# Fitting a minibinder to an MPN domain protein

The surface this binder covers includes one face of a helix, several neighboring strands and both ends of the target chain, a mix of hydrophobic side chains, polar groups and exposed backbone. It belongs to an MPN domain-containing protein from Gammaproteobacteria. The binder has 65 residues, arranged as four strands followed by a helix.

Target sequence: MNDSVPLSFSSPSAPYTVTLEATVLSKMVSDCTRAGAHETGGILIGNYSSDGSIALISEITSHPKDSISSSVTFQRGIIGLKELLAARWDEGFHYVGEWHYHPGGSPEPSGPDIHAMRSIATNAKYSCREPILIILGGRPPREVKLSVTVFQANRPSVRLNPFYYL

Starting binder: MKKEEIVKLELPRGSYLVLEKDENGEETVTFYFYSSKFKELIPIEFKIEIDEEFQAQVKEFKKYQ

Backbone model:
Amino acid sequence: MNDSVPLSFSSPSAPYTVTLEATVLSKMVSDCTRAGAHETGGILIGNYSSDGSIALISEITSHPKDSISSSVTFQRGIIGLKELLAARWDEGFHYVGEWHYHPGGSPEPSGPDIHAMRSIATNAKYSCREPILIILGGRPPREVKLSVTVFQANRPSVRLNPFYYL
Amino acid sequence: MKKEEIVKLELPRGSYLVLEKDENGEETVTFYFYSSKFKELIPIEFKIEIDEEFQAQVKEFKKYQ
């Protein structure tokens, strides 16, 4: 009945460890499988540990109705997100980043992806100076490729590796 | 053509991580993730950025193989 354990990601250069809840990973694979050859995506919702050393991702959204996709990028829309984030704030959770799907492709961020994430890192309205980007590539559910990258306004982005303590 | 398993780390609830090397010497990590939605193990592949933290984890795992 229970999903697998959460997966964690780290780098010596990263501001925090990222932990992805198993239910979130399951939903992401499911959403991408359903999307088939179409790009899809949404936001990452979670919180930080009390000392800020861990960012937990506990929820993802599906694409808003006003989203725009192309062969090389996904432009996330905004319909419904303000109300959702307000509700999650009341529960102690908030925006921590973005996710999207490269159907049949590489999980590597594109140039437009990098530009969008750096813009988020500098935009005070997001209140998120180190946003996370998760990209799912390949052909789910049987071929899934994943990348996790943390962006910072005035520093190089940091690609994280999966890890687990002994 | 086939990947060579270097290290396997078993995780709780039947999931596991595998470090593999392909015939070109390129290293990947695959997380075999049990999904309650799909009711099966889903292989999630990562291309690894080799750094000191990753190398230390591999060295530690190899002690217990």
């Amino acid at each position: 009945m229970n999903d697998s354990v959460p997966l964690s990601f780290s780098s010596p250069s990263a501001p925090y460890t990222v932990t992805l809840e198993a239910t979130v990973l399951s939903k992401m694979v499911s959403d991408c499988t359903r999307a088939g050859a179409h790009e899809t995506g949404g936001i990452l919702i979670g919180n930080y540990s009390s000392d800020g050393s861990i960012a937990l991702i506990s929820e993802i959204t599906s694409h808003p109705k006003d989203s725009i996709s192309s062969s090389v990028t996904f432009q996330r829309g905004i319909i419904g997100l303000k109300e959702l984030l307000a509700a999650r704030w009341d529960e102690g959770f908030h925006y921590v980043g973005e996710w999207h799907y490269h159907p049949g492709g590489s999980p590597e961020p594109s140039g437009p992806d990098i530009h969008a994430m750096r813009s988020i890192a500098t935009n005070a309205k997001y209140s998120c100076r180190e946003p996370i980007l998760i990209i799912l590539g390949g052909r789910p559910p049987r071929e899934v490729k994943l990348s996790v990258t943390v962006f910072q306004a005035n520093r190089p982005s940091v690609r994280l590796n999966p890890f687990y303590y002994l | 053509m086939k990947k060579e398993e270097i290290v396997k780390l078993e995780l709780p609830r039947g999931s596991y991580l595998v470090l593999e090397k392909d015939e070109n010497g390129e290293e990947t990590v695959t997380f075999y993730f049990y999904s309650s939605k799909f009711k099966e193990l889903i292989p999630i592949e990562f291309k690894i950025e080799i750094d000191e933290e990753f190398q230390a984890q591999v060295k530690e795992f190899k002690k217990y193989q």

Every structure and effect here comes from a model's prediction and assessment of the interface, not from measurement. All mutations are in the binder, and each candidate is compared with the parent sequence, the best design up to that point.

## The sheet and the binder's helix

What does Phe33→Trp/Glu45→Thr do in the third and fourth strands? Computed binding stays about level, so the parent sequence stands. Trp33 keeps phenylalanine's contacts with target Ser4, Ala22, Leu25 and Ser26, adding Leu7 and a hydrogen bond to the Val5 backbone. Binder Tyr34 and Ser35 lose hydrogen bonds, however, perhaps offsetting the gain. Position 45 still pairs with target Val144 and Leu146 through its backbone, which needs no particular side chain.

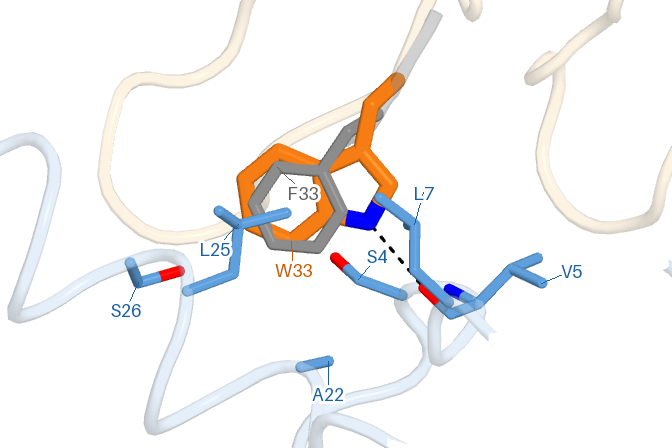
Phe33→Trp beside target Ser4, Val5, Leu7, Ala22, Leu25 and Ser26, with the old side chain gray, the new one orange and the target blue. Each close-up shows one of several predicted models, with close polar atoms joined by dashes; the discussion ignores those that don't recur across predictions.

How does Gln57→Leu fare in the helix? It is predicted to boost binding greatly and is carried forward. Glutamine rests against target Phe163, whereas leucine only grazes Asn161, Pro162 and Phe163, so direct contact hardly explains the gain. Leucine may help settle the helix, where binder Glu53 gains a hydrogen bond to target Asn161.

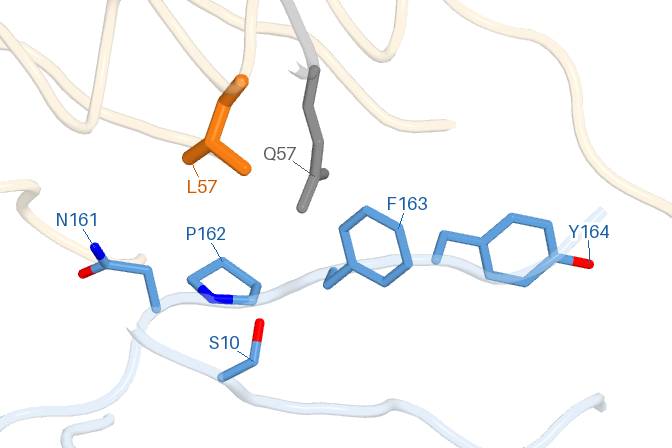
Gln57→Leu near target Asn161, Pro162, Phe163 and Tyr164.

What about Tyr64→Gln, near the helix's end? This mutation is expected to enhance affinity, and it joins the parent sequence. Tyrosine leans on target Leu166, while glutamine hydrogen bonds to the backbone of Tyr164 and Leu166. A flexible amide plausibly suits the exposed backbone of the target's tail better than a ring does.

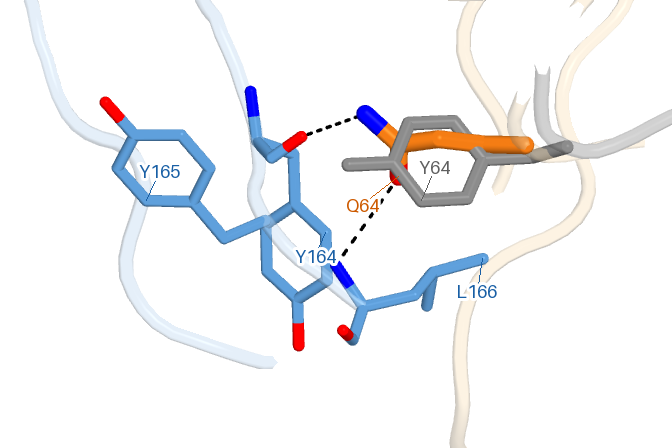
Tyr64→Gln alongside target Tyr164, Tyr165 and Leu166.

## The loops and the target's chain ends

Does Arg13→Lys matter, in the loop after the first strand? Computed binding goes down sharply, so arginine stays. Arginine only brushes target Met1 and Asp3, and lysine is similarly marginal at Asn2 and Asp3. With the charge preserved, these contacts offer little explanation, though binder Glu53 also loses its hydrogen bond to target Asn161.

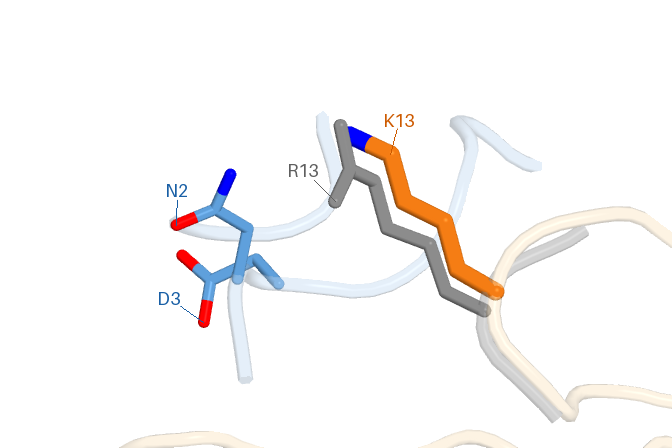
Arg13→Lys near target Asn2 and Asp3.

What follows from Lys37→Leu, in the loop after the third strand? Predicted affinity hardly moves, and lysine is retained. The side chain trades contact with target Ser30 for Ser26, a helical turn away. Both are small and polar, so leucine probably finds little hydrophobic surface to exploit.

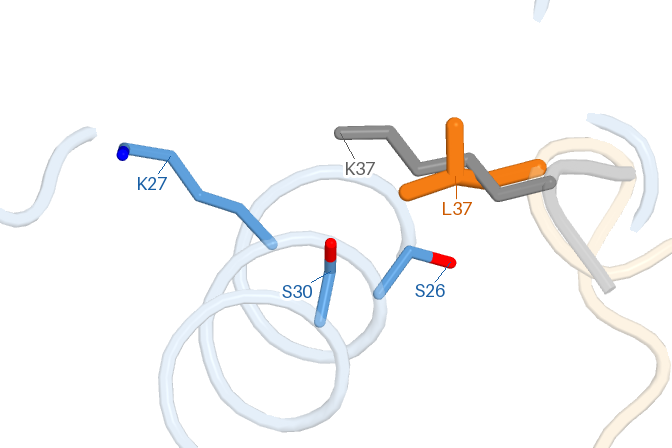
Lys37→Leu beside target Ser26, Lys27 and Ser30.

How does Leu17→Phe/Phe61→Lys, in the second strand and the helix, compare? The candidate scores far below the parent sequence and is dropped. Phe17 keeps leucine's contact with target Leu7 and also reaches Pro162 and Tyr164. Lys61 lies against target Leu166, where phenylalanine only skims Phe163 and Tyr164. Crowding at 17 or lost hydrophobic support at 61 could be responsible, but neither mutation is tested alone.

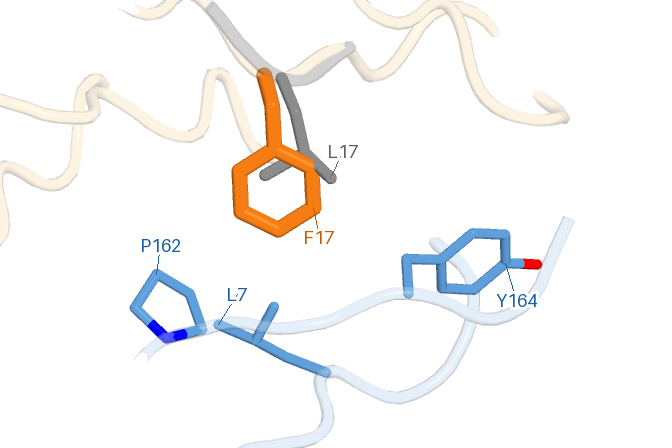
Leu17→Phe with target Leu7, Pro162 and Tyr164.

What happens with Glu53→Leu in the helix? It is predicted to impair binding severely, so glutamate remains. Glutamate sits against target Pro12 and hydrogen bonds to Asn161, while leucine touches Ser10 instead. A hydrocarbon side chain cannot supply that bond, which may account for the loss.

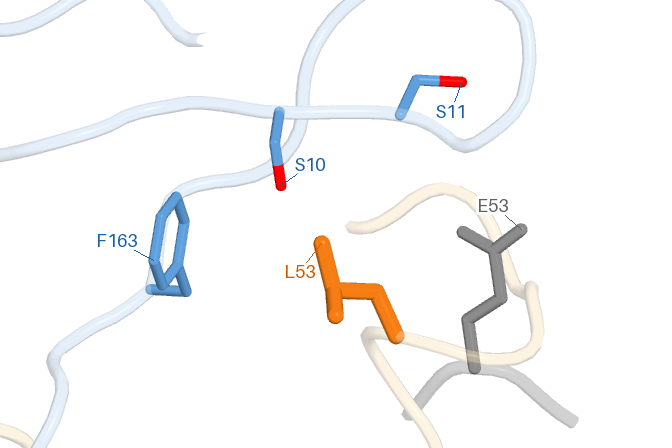
Glu53→Leu near target Ser10, Ser11 and Phe163, with the old binder laid onto the new pose.

## The hairpin and its neighboring strand

Does Ile42→Leu make a difference in the fourth strand? The two designs score about alike, and the parent sequence is unchanged. Both isomers contact target Pro141, suggesting that either branching pattern serves at this size.

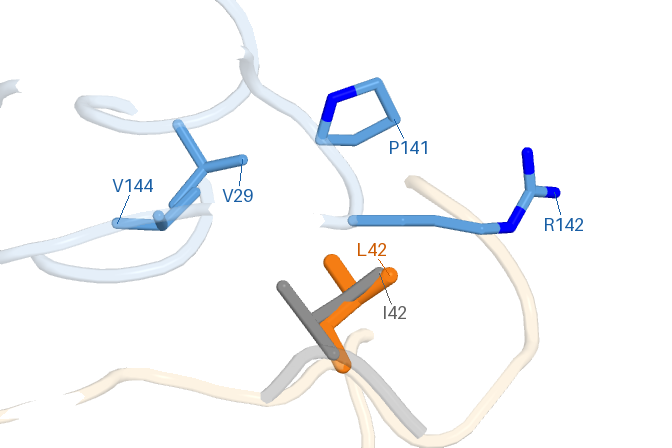
Ile42→Leu among target Val29, Pro141, Arg142 and Val144.

And Tyr34→Met, in the third strand? Computed binding is essentially unchanged, so the mutation is not adopted. Tyrosine lies against target Met1 and Asn2 and pairs with the Ser4 backbone, whereas methionine just grazes Asp3 and Ser4. The ring's contacts with the tip of the target chain appear dispensable.

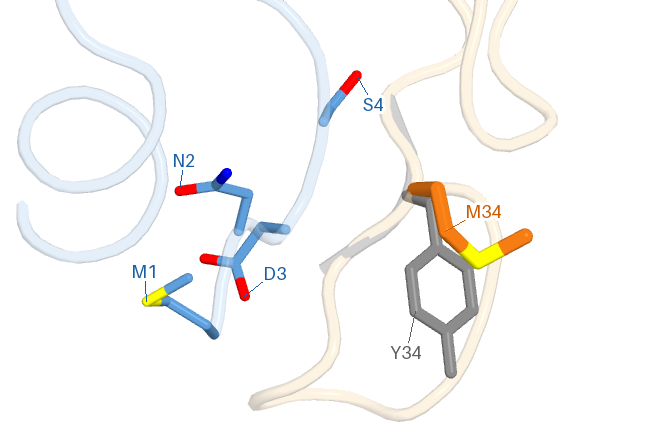
Tyr34→Met next to target Met1, Asn2, Asp3 and Ser4.

What comes of changing that strand and its loop together, with Tyr34→Leu/Lys37→Gln? Expected affinity holds steady, and neither mutation is kept. Leu34 gives up contact with target Met1 and Asn2 but preserves the backbone pairing with Ser4. Gln37 hydrogen bonds to target Ser30, which lysine simply touches. Both positions again seem tolerant.

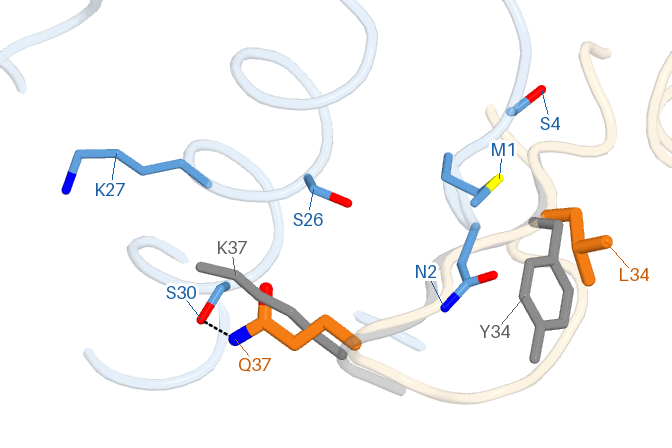
Tyr34→Leu/Lys37→Gln with target Met1, Asn2, Ser4, Ser26, Lys27 and Ser30.

How does the second strand respond to Ser15→Thr? The mutation is expected to reduce affinity substantially and is set aside. Either residue hydrogen bonds to target Ser4, but with threonine, binder Tyr34 and Ser36 lose their backbone hydrogen bonds to target Ser4 and Asp3, respectively. The extra methyl group may nudge the target's N-terminal segment out of place.

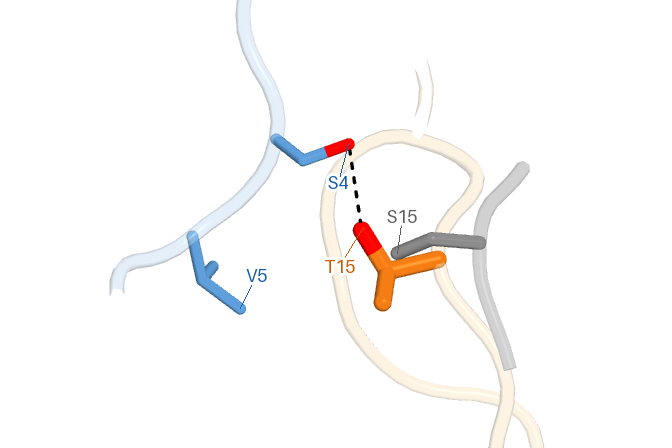
Ser15→Thr beside target Ser4 and Val5.

## Across the binder's sheet

What is the effect of Phe38→Ile/Ile44→Val, in the hairpin loop and fourth strand? Computed binding goes down steeply, and the pair is discarded. In the parent sequence, Phe38 nestles among target Val29, Ser30, Thr33 and Pro141, while Ile44 meets target Leu25, Val144 and Leu146. The candidate cannot be placed reliably, so its contacts are unknown. Smaller side chains may underfill these patches, though the blame cannot be divided.

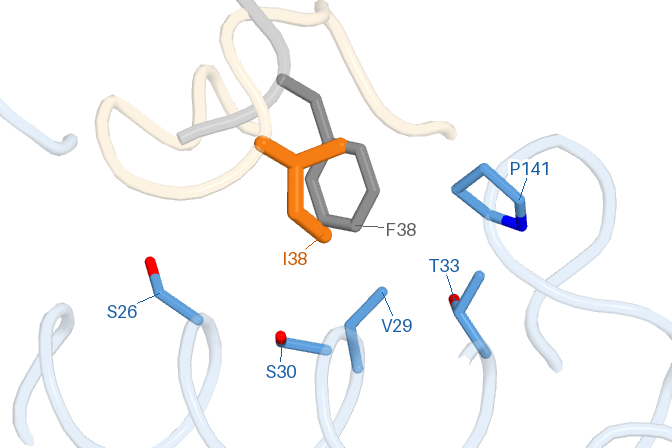
Phe38→Ile with target Ser26, Val29, Ser30, Thr33 and Pro141.

Where does Glu10→Leu, in the first strand, land? It scores far below the parent sequence, which keeps its glutamate. That residue only brushes target Leu166, and leucine makes no consistent target contact. The contacts at this position leave the drop unexplained.

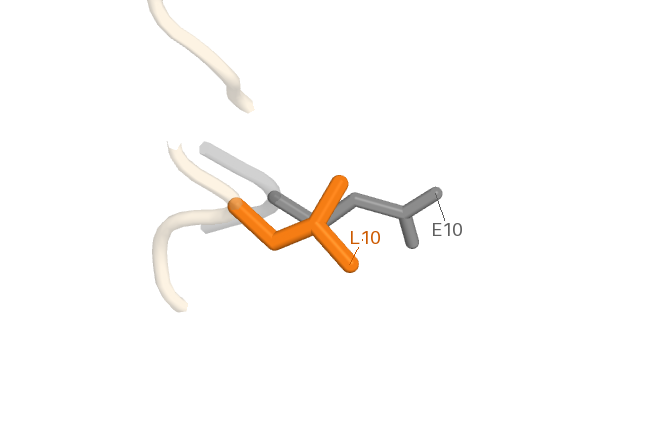
Glu10→Leu, with no target residue close enough to be drawn.

What does Ile42→Ala/Phe46→Tyr do to the fourth strand? The pair is predicted to diminish binding greatly and is not retained. Phe46 sits among hydrophobic target residues Leu7, Phe9, Leu146 and Pro162. Tyrosine loses Leu7, adds Ser147 and Leu160, and hydrogen bonds to the target backbone at Val148 and Leu160. Position 42 swaps target Pro141 for Arg142, and the whole binder shifts, losing first-strand contacts with target Val5 and Tyr164. New hydrogen bonds apparently fail to compensate for a displacement that either mutation could cause.

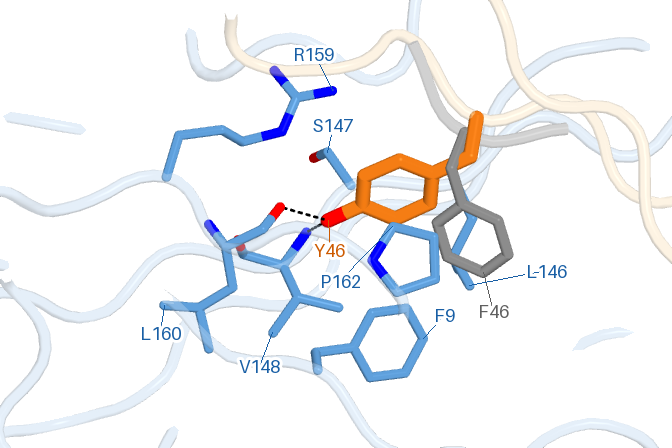
Phe46→Tyr among target Phe9, Leu146, Val148, Leu160 and Pro162.

How does Phe33→Asp fare in the third strand? Predicted binding falls dramatically, so phenylalanine stays. Its ring spans target Ser4, Ala22, Leu25 and Ser26, while the aspartate candidate yields no trustworthy arrangement of the complex. Since the tryptophan candidate holds level, this site probably favors a large aromatic surface over a short, charged group that is costly to bury.

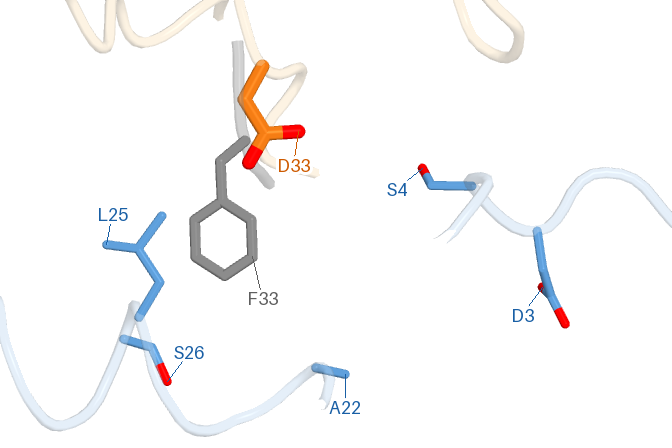
Phe33→Asp with target Asp3, Ser4, Ala22, Leu25 and Ser26.

What about Tyr16→Ser/Val29→Ala, in the second and third strands? Computed binding goes up, and both mutations are kept. Position 16 has no consistent target contact before or after, and binder Ala29 touches target Pro162 just as valine does. Nearby, binder Leu17 switches from target Leu7 to Pro162 and Phe163. The smaller residues may let the sheet settle against the target's tail, but neither can be credited alone.

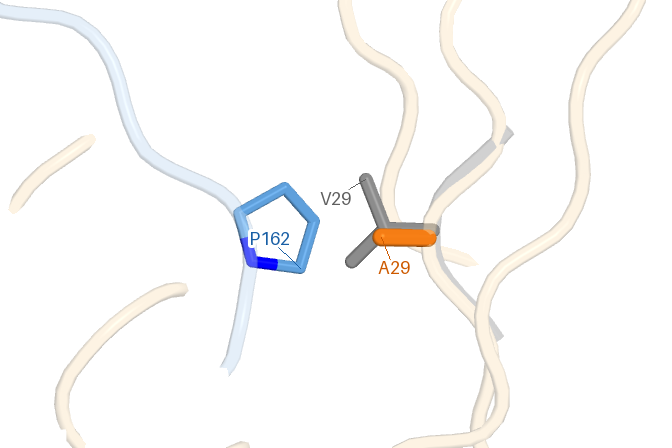
Val29→Ala beside target Pro162.

## The whole interface

The best design overall carries Tyr16→Ser/Val29→Ala/Gln57→Leu/Tyr64→Gln. It scores far above the starting binder, and its interface is predicted with confidence.

Final binder: MKKEEIVKLELPRGSSLVLEKDENGEETATFYFYSSKFKELIPIEFKIEIDEEFQALVKEFKKQQ

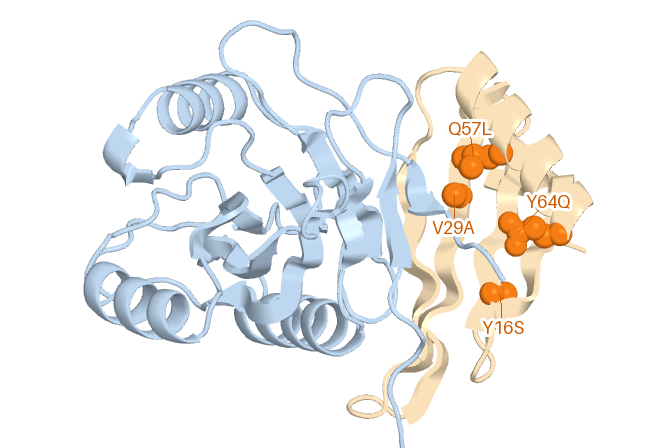
The final complex, with the target pale blue, the binder pale orange and side chains that differ from the start as orange spheres.

The predictions favor a binder with a substantial hydrophobic face: an aromatic residue at 33 against the target helix, with Phe38, Ile44 and Phe46 covering the adjoining helix and strand surfaces. Evidence for those last three comes only from paired mutations. Binder position 42 accepts isoleucine or leucine, and the backbone at 45 pairs with the target strand.

Around that face, the favored binder has a small serine at 15 for target Ser4, glutamate at 53 for target Asn161, and glutamine at 64 for the backbone of the target's tail. It also benefits from Leu57 and the Ser16/Ala29 combination, while its positions 34 and 37 allow some variety.

The predictions argue against aspartate at binder position 33, threonine at 15 and leucine at 53, and against the pairs Phe38→Ile/Ile44→Val, Ile42→Ala/Phe46→Tyr and Leu17→Phe/Phe61→Lys. They also favor keeping binder Glu10 and Arg13, even though both make little contact with the target.